Student: The target is a thioredoxin domain-containing protein from Bacillaceae.

Its sequence: MKLIKFEQSDCTPCKMLKEFMEGLGVEADKVVNLTTATEMEDFMLASKHGIEKTPVLLIEDDNGKEIARYKGVGQTGVKAILVQRGLI

The starting minibinder: QLSRAERRRRLIREISDFLSRVYKHAGKKASAAEIRRLAKKFLSAVEDSEELVQLMLRAMRHWRRLLDPNQ

The two are predicted to dock like this:
Amino acid sequence: MKLIKFEQSDCTPCKMLKEFMEGLGVEADKVVNLTTATEMEDFMLASKHGIEKTPVLLIEDDNGKEIARYKGVGQTGVKAILVQRGLI
Amino acid sequence: QLSRAERRRRLIREISDFLSRVYKHAGKKASAAEIRRLAKKFLSAVEDSEELVQLMLRAMRHWRRLLDPNQ
């Protein structure tokens, strides 16, 4: 099970999410920054999961299949997906 | 209809054009020669699987939409 965070540079909600997760003492297993990414793996991850906007927190199973996602920065929604990943 | 060599050259050009746009958007420098080398490397990893080639092409189209300021 892997938690992936999709973000962009110059993105106020992405900064809010980063600060909230830092305050909880947790981090995603992988971060894909849509502004700075240059690796095909990152392009294919975003395409596979149909990522259109940021931020998005997404959980993959061990086969790379999406099992949950949360779009946004609402504390309840963020905590719920962090609990599902087992980080809090 | 295209020979294997012609299709390979077309794909290398397409991946190179894509990587050039990606590096520019990321504010990163890369020479044309380095971009072409990376394009060849990416293609070599997938070229024996039509499914992987199509997934790569889809990913490049998706990423271009994300980079387009007028989406």

Tutor: All the structures and binding outcomes here are computed predictions, not measurements.

Student: The first trial changes the binder's L to I at position 55 and H to M at position 62. L55 grazes target M44, while H62 lies against target A46, S47 and G50 and hydrogen-bonds to the backbone of A46 and I51. How would this change engagement?

Tutor: It greatly weakens predicted engagement, leaving no reliable pose. Losing histidine's hydrogen bonds may contribute, but neither substitution is isolated. The starting design remains the incumbent, the best so far, on which the next trial builds.

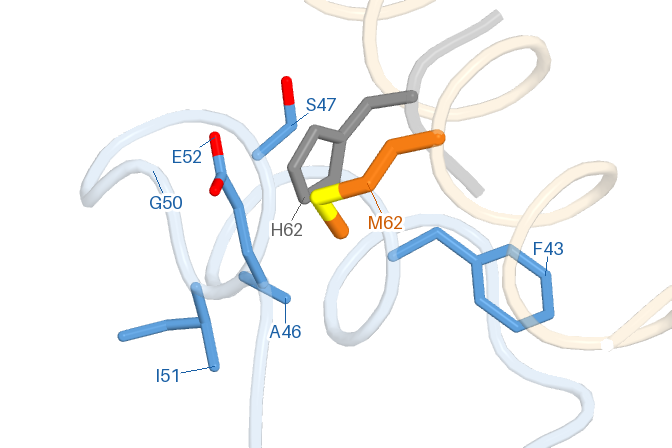
H to M at binder position 62, with the old side chain gray, the new one orange, and target residues including A46, S47 and I51 blue. The close-ups each come from a single predicted structure, whose polar contacts are dashed; the description keeps to bonds found in a majority of the models.

Student: Binder W63 rests on target L34, A37, F43 and A46. Does a variant with W to L at position 63 bind more tightly than the incumbent?

Tutor: No; predicted binding is far weaker, with no dependable placement. Leucine is hydrophobic too, but probably cannot span the surface that tryptophan's broad rings cover.

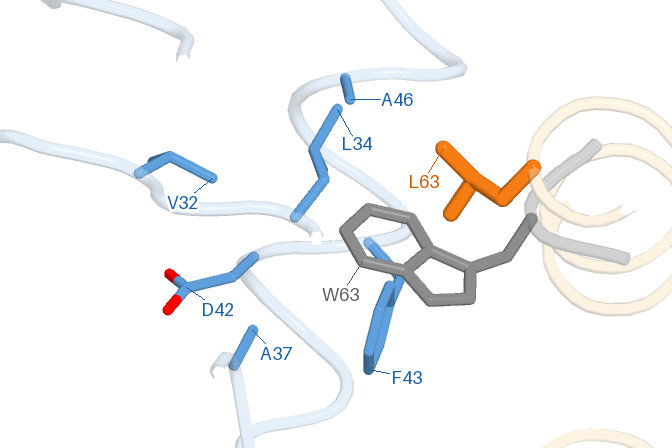
W to L at position 63, beside target L34, A37, F43 and A46.

Student: Next come F to E at position 18, Y to H at position 23 and L to Y at position 55. The originals meet target F43, T38 and, faintly, M44, respectively. In what direction, if any, would binding move?

Tutor: Sharply downward in the prediction, with no settled pose. Placing a charge against target F43 is a plausible cost, though the other substitutions could also matter.

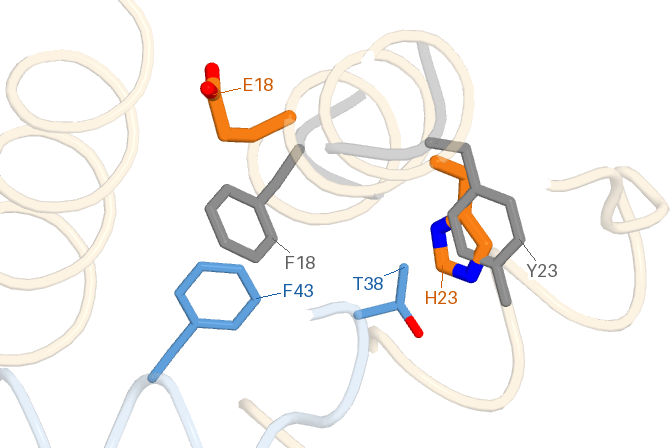
Y to H at position 23 and F to E at position 18, near target T38 and F43.

Student: Binder F42 contacts target M40, and H62 bonds to the target backbone. Are F to A at position 42 and H to I at position 62 tolerated without loss of affinity?

Tutor: Yes, and predicted affinity even improves, so both enter the incumbent. A42 still meets target M40, and I62 rests on target S47 without the hydrogen bonds. Binder F18 gains target M40, and binder V46 and L55 gain target M44, while W63 loses target L34, A37 and A46. The binder may settle closer to the methionines; histidine's bonds are evidently dispensable here.

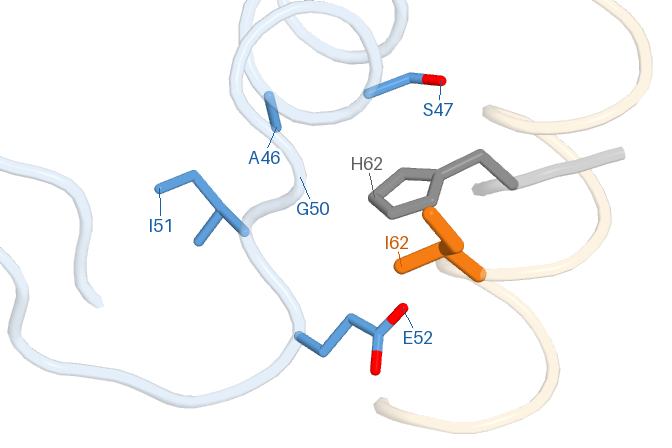
H to I at position 62, beside target A46, S47 and I51.

Student: Binder L19 brushes target T38, and A26 sits against target T36. How would L to H at position 19 and A to L at position 26 change engagement?

Tutor: They weaken modelled engagement. H19 skims target T38 and M40, and L26 keeps T36. Binder K41 gains a salt bridge to target E39, but binder V22 and K28 lose target T38. The new side chains may nudge the first helix off that target loop.

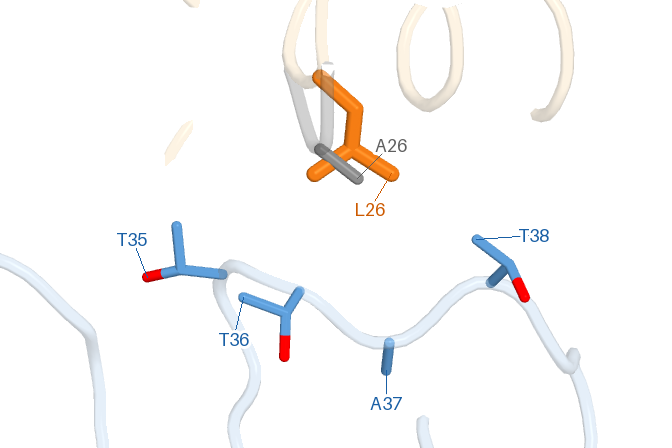
A to L at position 26, beside target T35, T36 and T38.

Student: Binder A59, in the third helix, faces target F43 and M44. Does A to E at position 59 give tighter binding?

Tutor: No; computed binding is much weaker, and no trustworthy pose emerges. Glutamate probably brings both excess bulk and a poorly solvated charge into a tight hydrophobic spot.

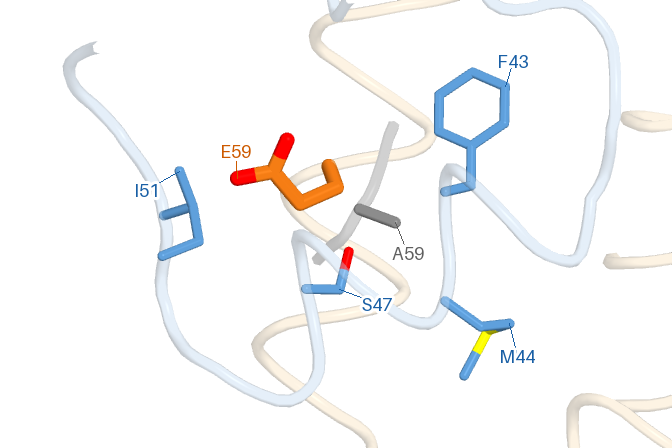
A to E at position 59, facing target F43, M44 and S47.

Student: Binder V22 touches target T38 and F43. Which way, if any, would V to F at position 22 move binding?

Tutor: Steeply downward, by prediction, and the binder's placement becomes uncertain. The aromatic ring likely needs more room than valine's niche offers.

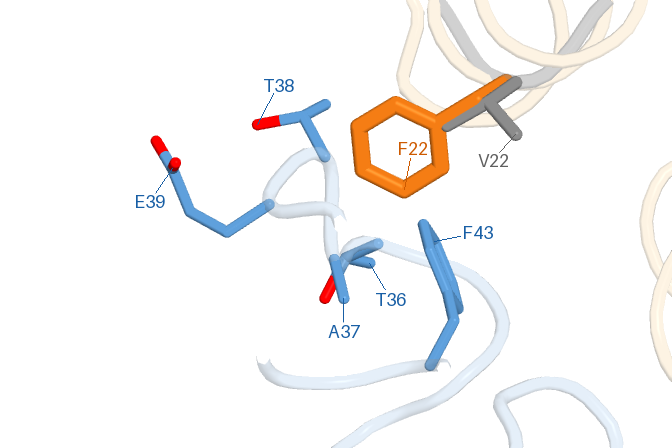
V to F at position 22, overlaid on the earlier pose near target T38 and F43.

Student: Binder F18 contacts target M40 and F43, K28 meets target T38, and A59 faces target F43 and M44. Are F to W at position 18, K to I at position 28 and A to I at position 59 tolerated?

Tutor: No, much of the predicted affinity is lost, along with any clear pose. Enlarging two side chains around target F43 may crowd it, though no single substitution can be blamed.

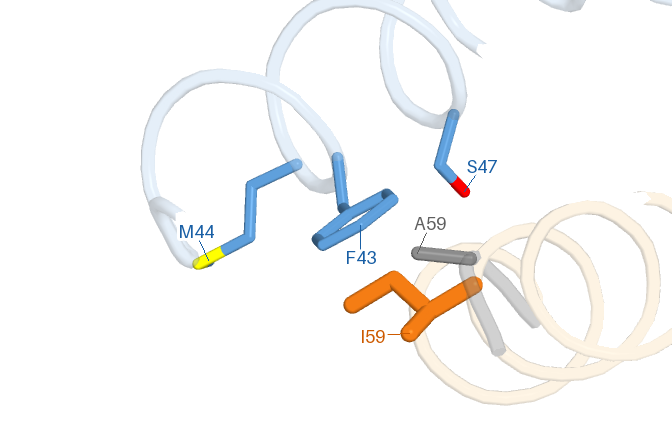
A to I at position 59, facing target F43, M44 and S47.

Student: Binder A26 touches target T36, and A42 touches target M40. How would A to N at position 26 and A to K at position 42 change engagement?

Tutor: They greatly weaken predicted engagement. Both contacts persist, and K42 adds a salt bridge to target E41, but binder M60 loses target M40. Larger polar residues may fit poorly here, although the contacts hardly explain so large a drop.

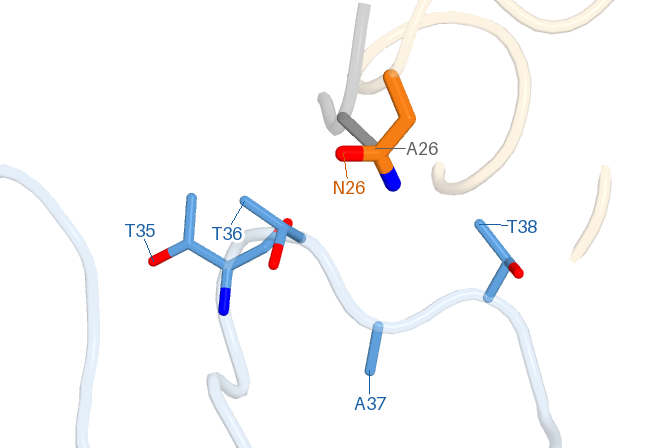
A to N at position 26, beside target T35, T36 and T38.

Student: Back to binder A59, against target F43 and M44. Does a variant with A to G at position 59 bind more tightly than the incumbent?

Tutor: Yes, it is predicted to bind far more tightly, and becomes the incumbent. G59 only grazes target F43 and S47, while binder R58 now presses against S47. Glycine usually costs helix stability, but removing the methyl group may let this helix approach the target more closely.

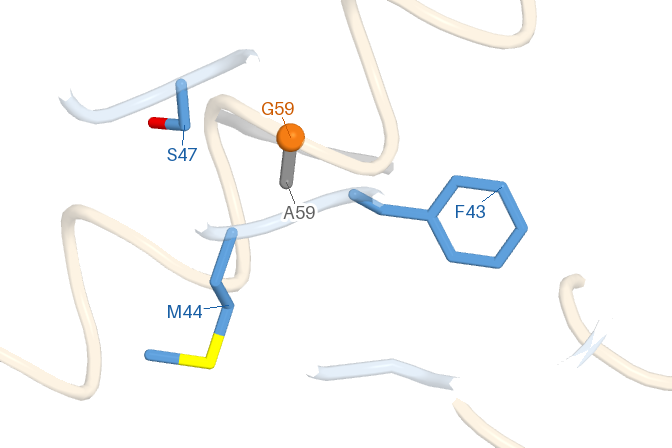
A to G at position 59, facing target F43, M44 and S47.

Student: Binder R58 also hydrogen-bonds to target S47's backbone and side chain. In what direction, if any, would R to K at position 58 move binding?

Tutor: Predicted binding stays about level, so the incumbent keeps arginine. K58 lies against target S47 without those hydrogen bonds, suggesting that they add little.

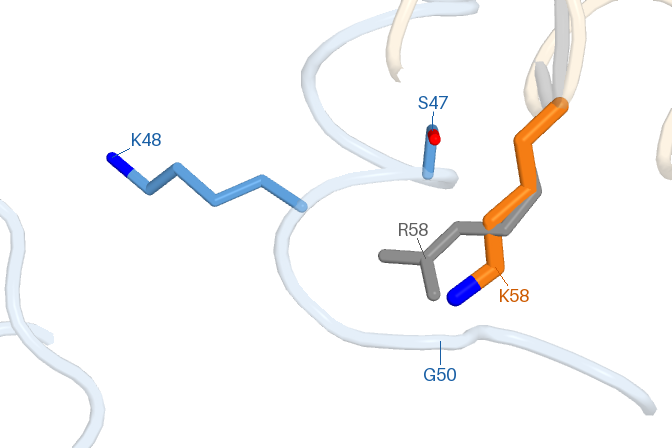
R to K at position 58, near target S47, K48 and G50.

Student: Is A to K at position 26, where alanine meets target T36, tolerated without loss of affinity?

Tutor: No, expected affinity falls steeply, with no convincing pose. A long, charged side chain probably cannot fit where the first helix meets this target loop.

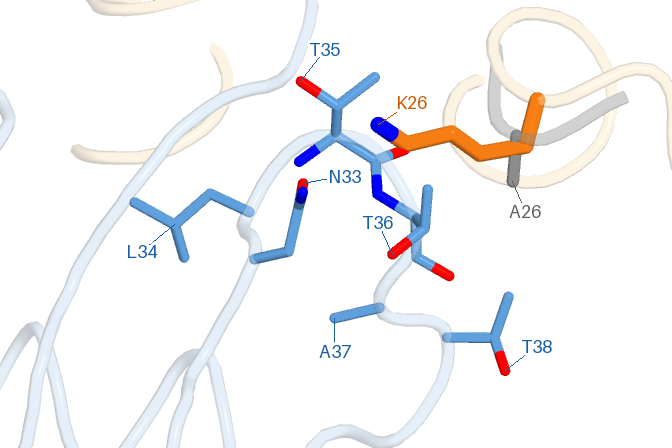
A to K at position 26, overlaid on the earlier pose near target T35, T36 and T38.

Student: Now take A to T at position 26, L to H at position 52 and R to H at position 58. The originals contact target T36, M44 and S47, respectively. How would engagement change?

Tutor: Modelled engagement is much weaker. T26 keeps target T36, H52 scarcely reaches target M44, and H58 touches target S47 without hydrogen bonds. Lysine sheds those bonds harmlessly, so crowding at position 26 or poorer cover of M44 seems likelier to matter.

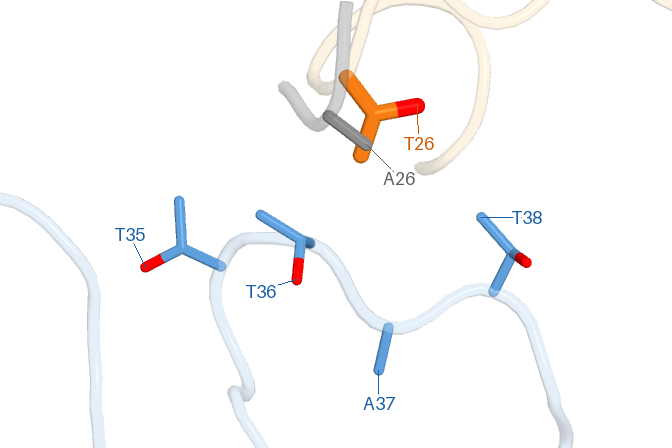
A to T at position 26, beside target T35, T36 and T38.

Student: Binder L19 skims target T38 and M40, and V46 meets target M44. Binder L55 contacts target M44, S47 and K48, its backbone hydrogen-bonding to S47. Do L to Y at position 19, V to A at position 46 and L to P at position 55 tighten binding?

Tutor: No; predicted binding is far weaker, and the pose is unresolved. Proline may distort the third helix, though the other substitutions could share the blame.

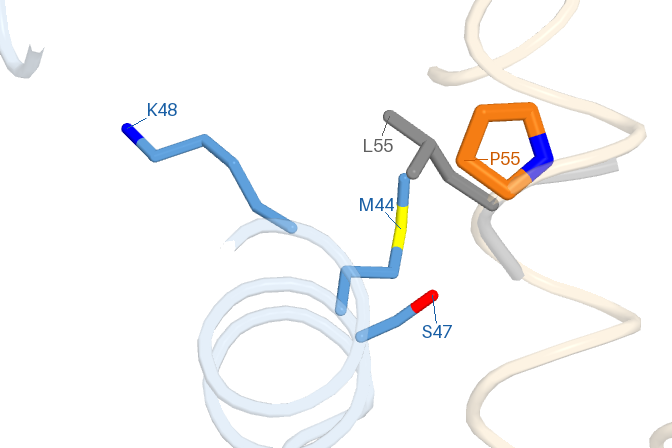
L to P at position 55, overlaid on the earlier pose near target M44, S47 and K48.

Student: Binder I15 brushes target M40, F18 covers target M40 and F43, and Y23 meets target T38. Which way would I to W at position 15, F to L at position 18 and Y to Q at position 23 move binding?

Tutor: Far downward in the prediction, with no reliable arrangement. Removing two aromatic rings may strip useful packing, and tryptophan may crowd target M40.

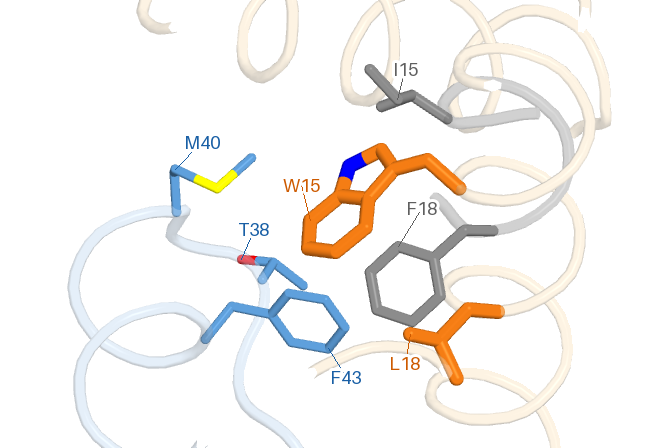
I to W at position 15 and F to L at position 18, near target T38, M40 and F43.

Student: Binder A42 touches target M40, D48 has no steady partner, and L55 lies along target M44, S47 and K48. Are A to S at position 42, D to N at position 48 and L to I at position 55 tolerated?

Tutor: Yes, with predicted affinity essentially unchanged, so the incumbent stands. S42 keeps target M40, while I55 retains only target M44 and the backbone bond to S47. These modest changes apparently preserve enough of the fit.

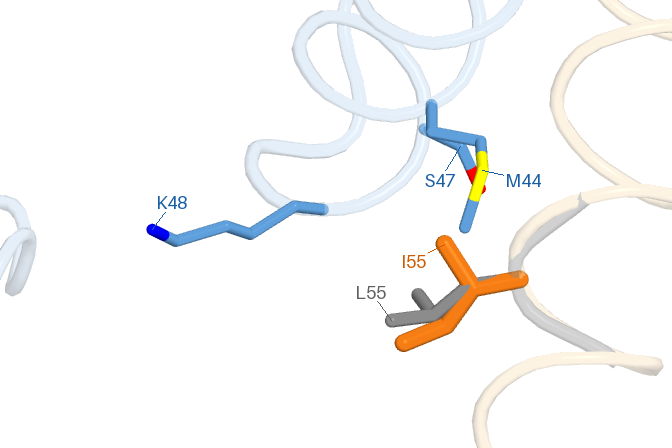
L to I at position 55, beside target M44, S47 and K48.

Student: Binder H25 grazes target T35, R65 has no lasting contact, and L67 meets target Q8, L34 and T35. How would H to Q at position 25, R to N at position 65 and L to V at position 67 change engagement?

Tutor: They strengthen predicted engagement, and all three join the incumbent. Q25 still grazes target T35, N65 stays unpartnered, and V67 keeps target L34 and T35. Binder I62 gains target A46, while R58 loses its bond to target S47's side chain. These small shifts do not clearly explain the gain.

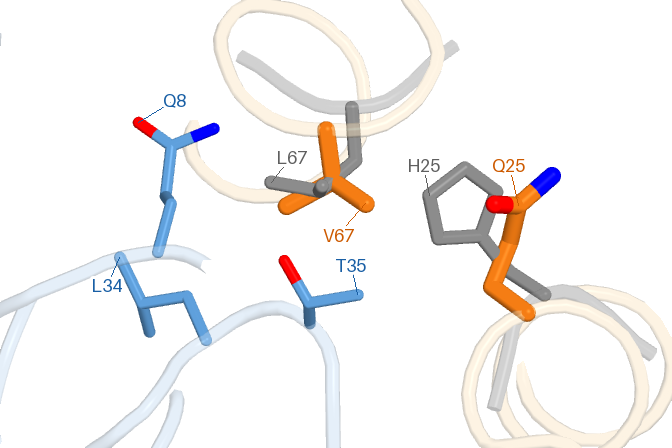
L to V at position 67 and H to Q at position 25, near target Q8, L34 and T35.

Student: Binder F18 rests on target M40 and F43. Does F to A at position 18 give tighter binding than the incumbent?

Tutor: No; computed binding is far weaker, without a credible pose. Alanine probably leaves a hollow where the ring covers both hydrophobic residues.

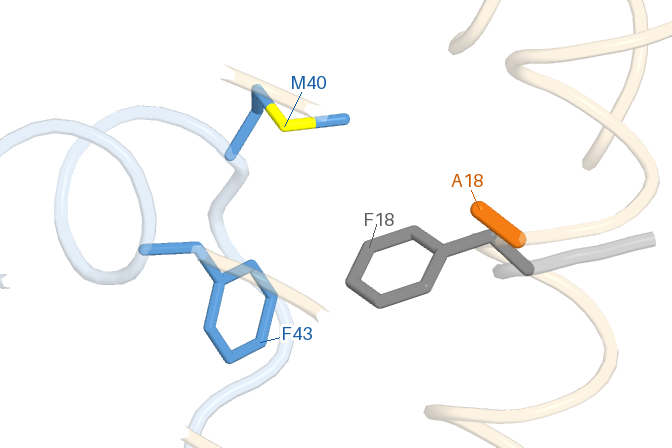
F to A at position 18, overlaid on the earlier pose near target M40 and F43.

Student: Which design ranks best overall?

Tutor: The one carrying Q25, A42, G59, I62, N65 and V67. It is predicted to bind far better than the start, with a confidently modelled interface.

Its sequence: QLSRAERRRRLIREISDFLSRVYKQAGKKASAAEIRRLAKKALSAVEDSEELVQLMLRGMRIWRNLVDPNQ

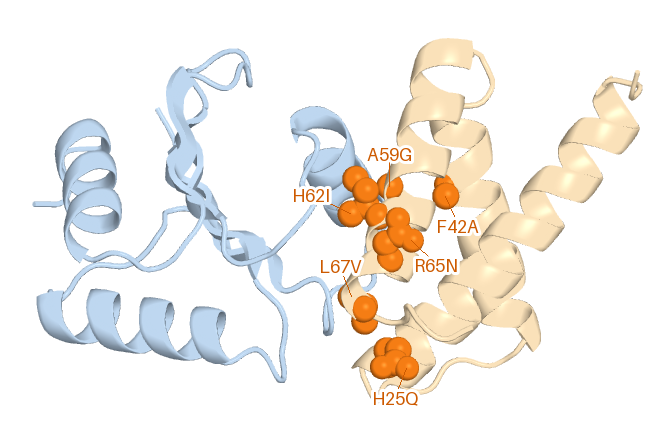
The final complex, with the target pale blue, the binder pale orange and side chains that differ from the start as orange spheres.

Student: What does this target want from a binder?

Tutor: The predictions favor close hydrophobic cover of target M40, F43 and M44. On the binder, that means aromatic F18 and W63 and a compact V22, supported by V46, L55, M56 and M60. Binder I62 covers target A46 and S47, V67 meets target L34 and T35, and arginine or lysine serves at position 58.

They also favor small residues where the surfaces approach: glycine at binder position 59, alanine at 26, and alanine or serine at 42, though that position only changes alongside others. They disfavor added bulk at 22, 26 or 59, charge at 26 or 59, shrinking F18 or W63, and probably proline within the third helix. Snug fit appears to matter more here than extra hydrogen bonds or salt bridges.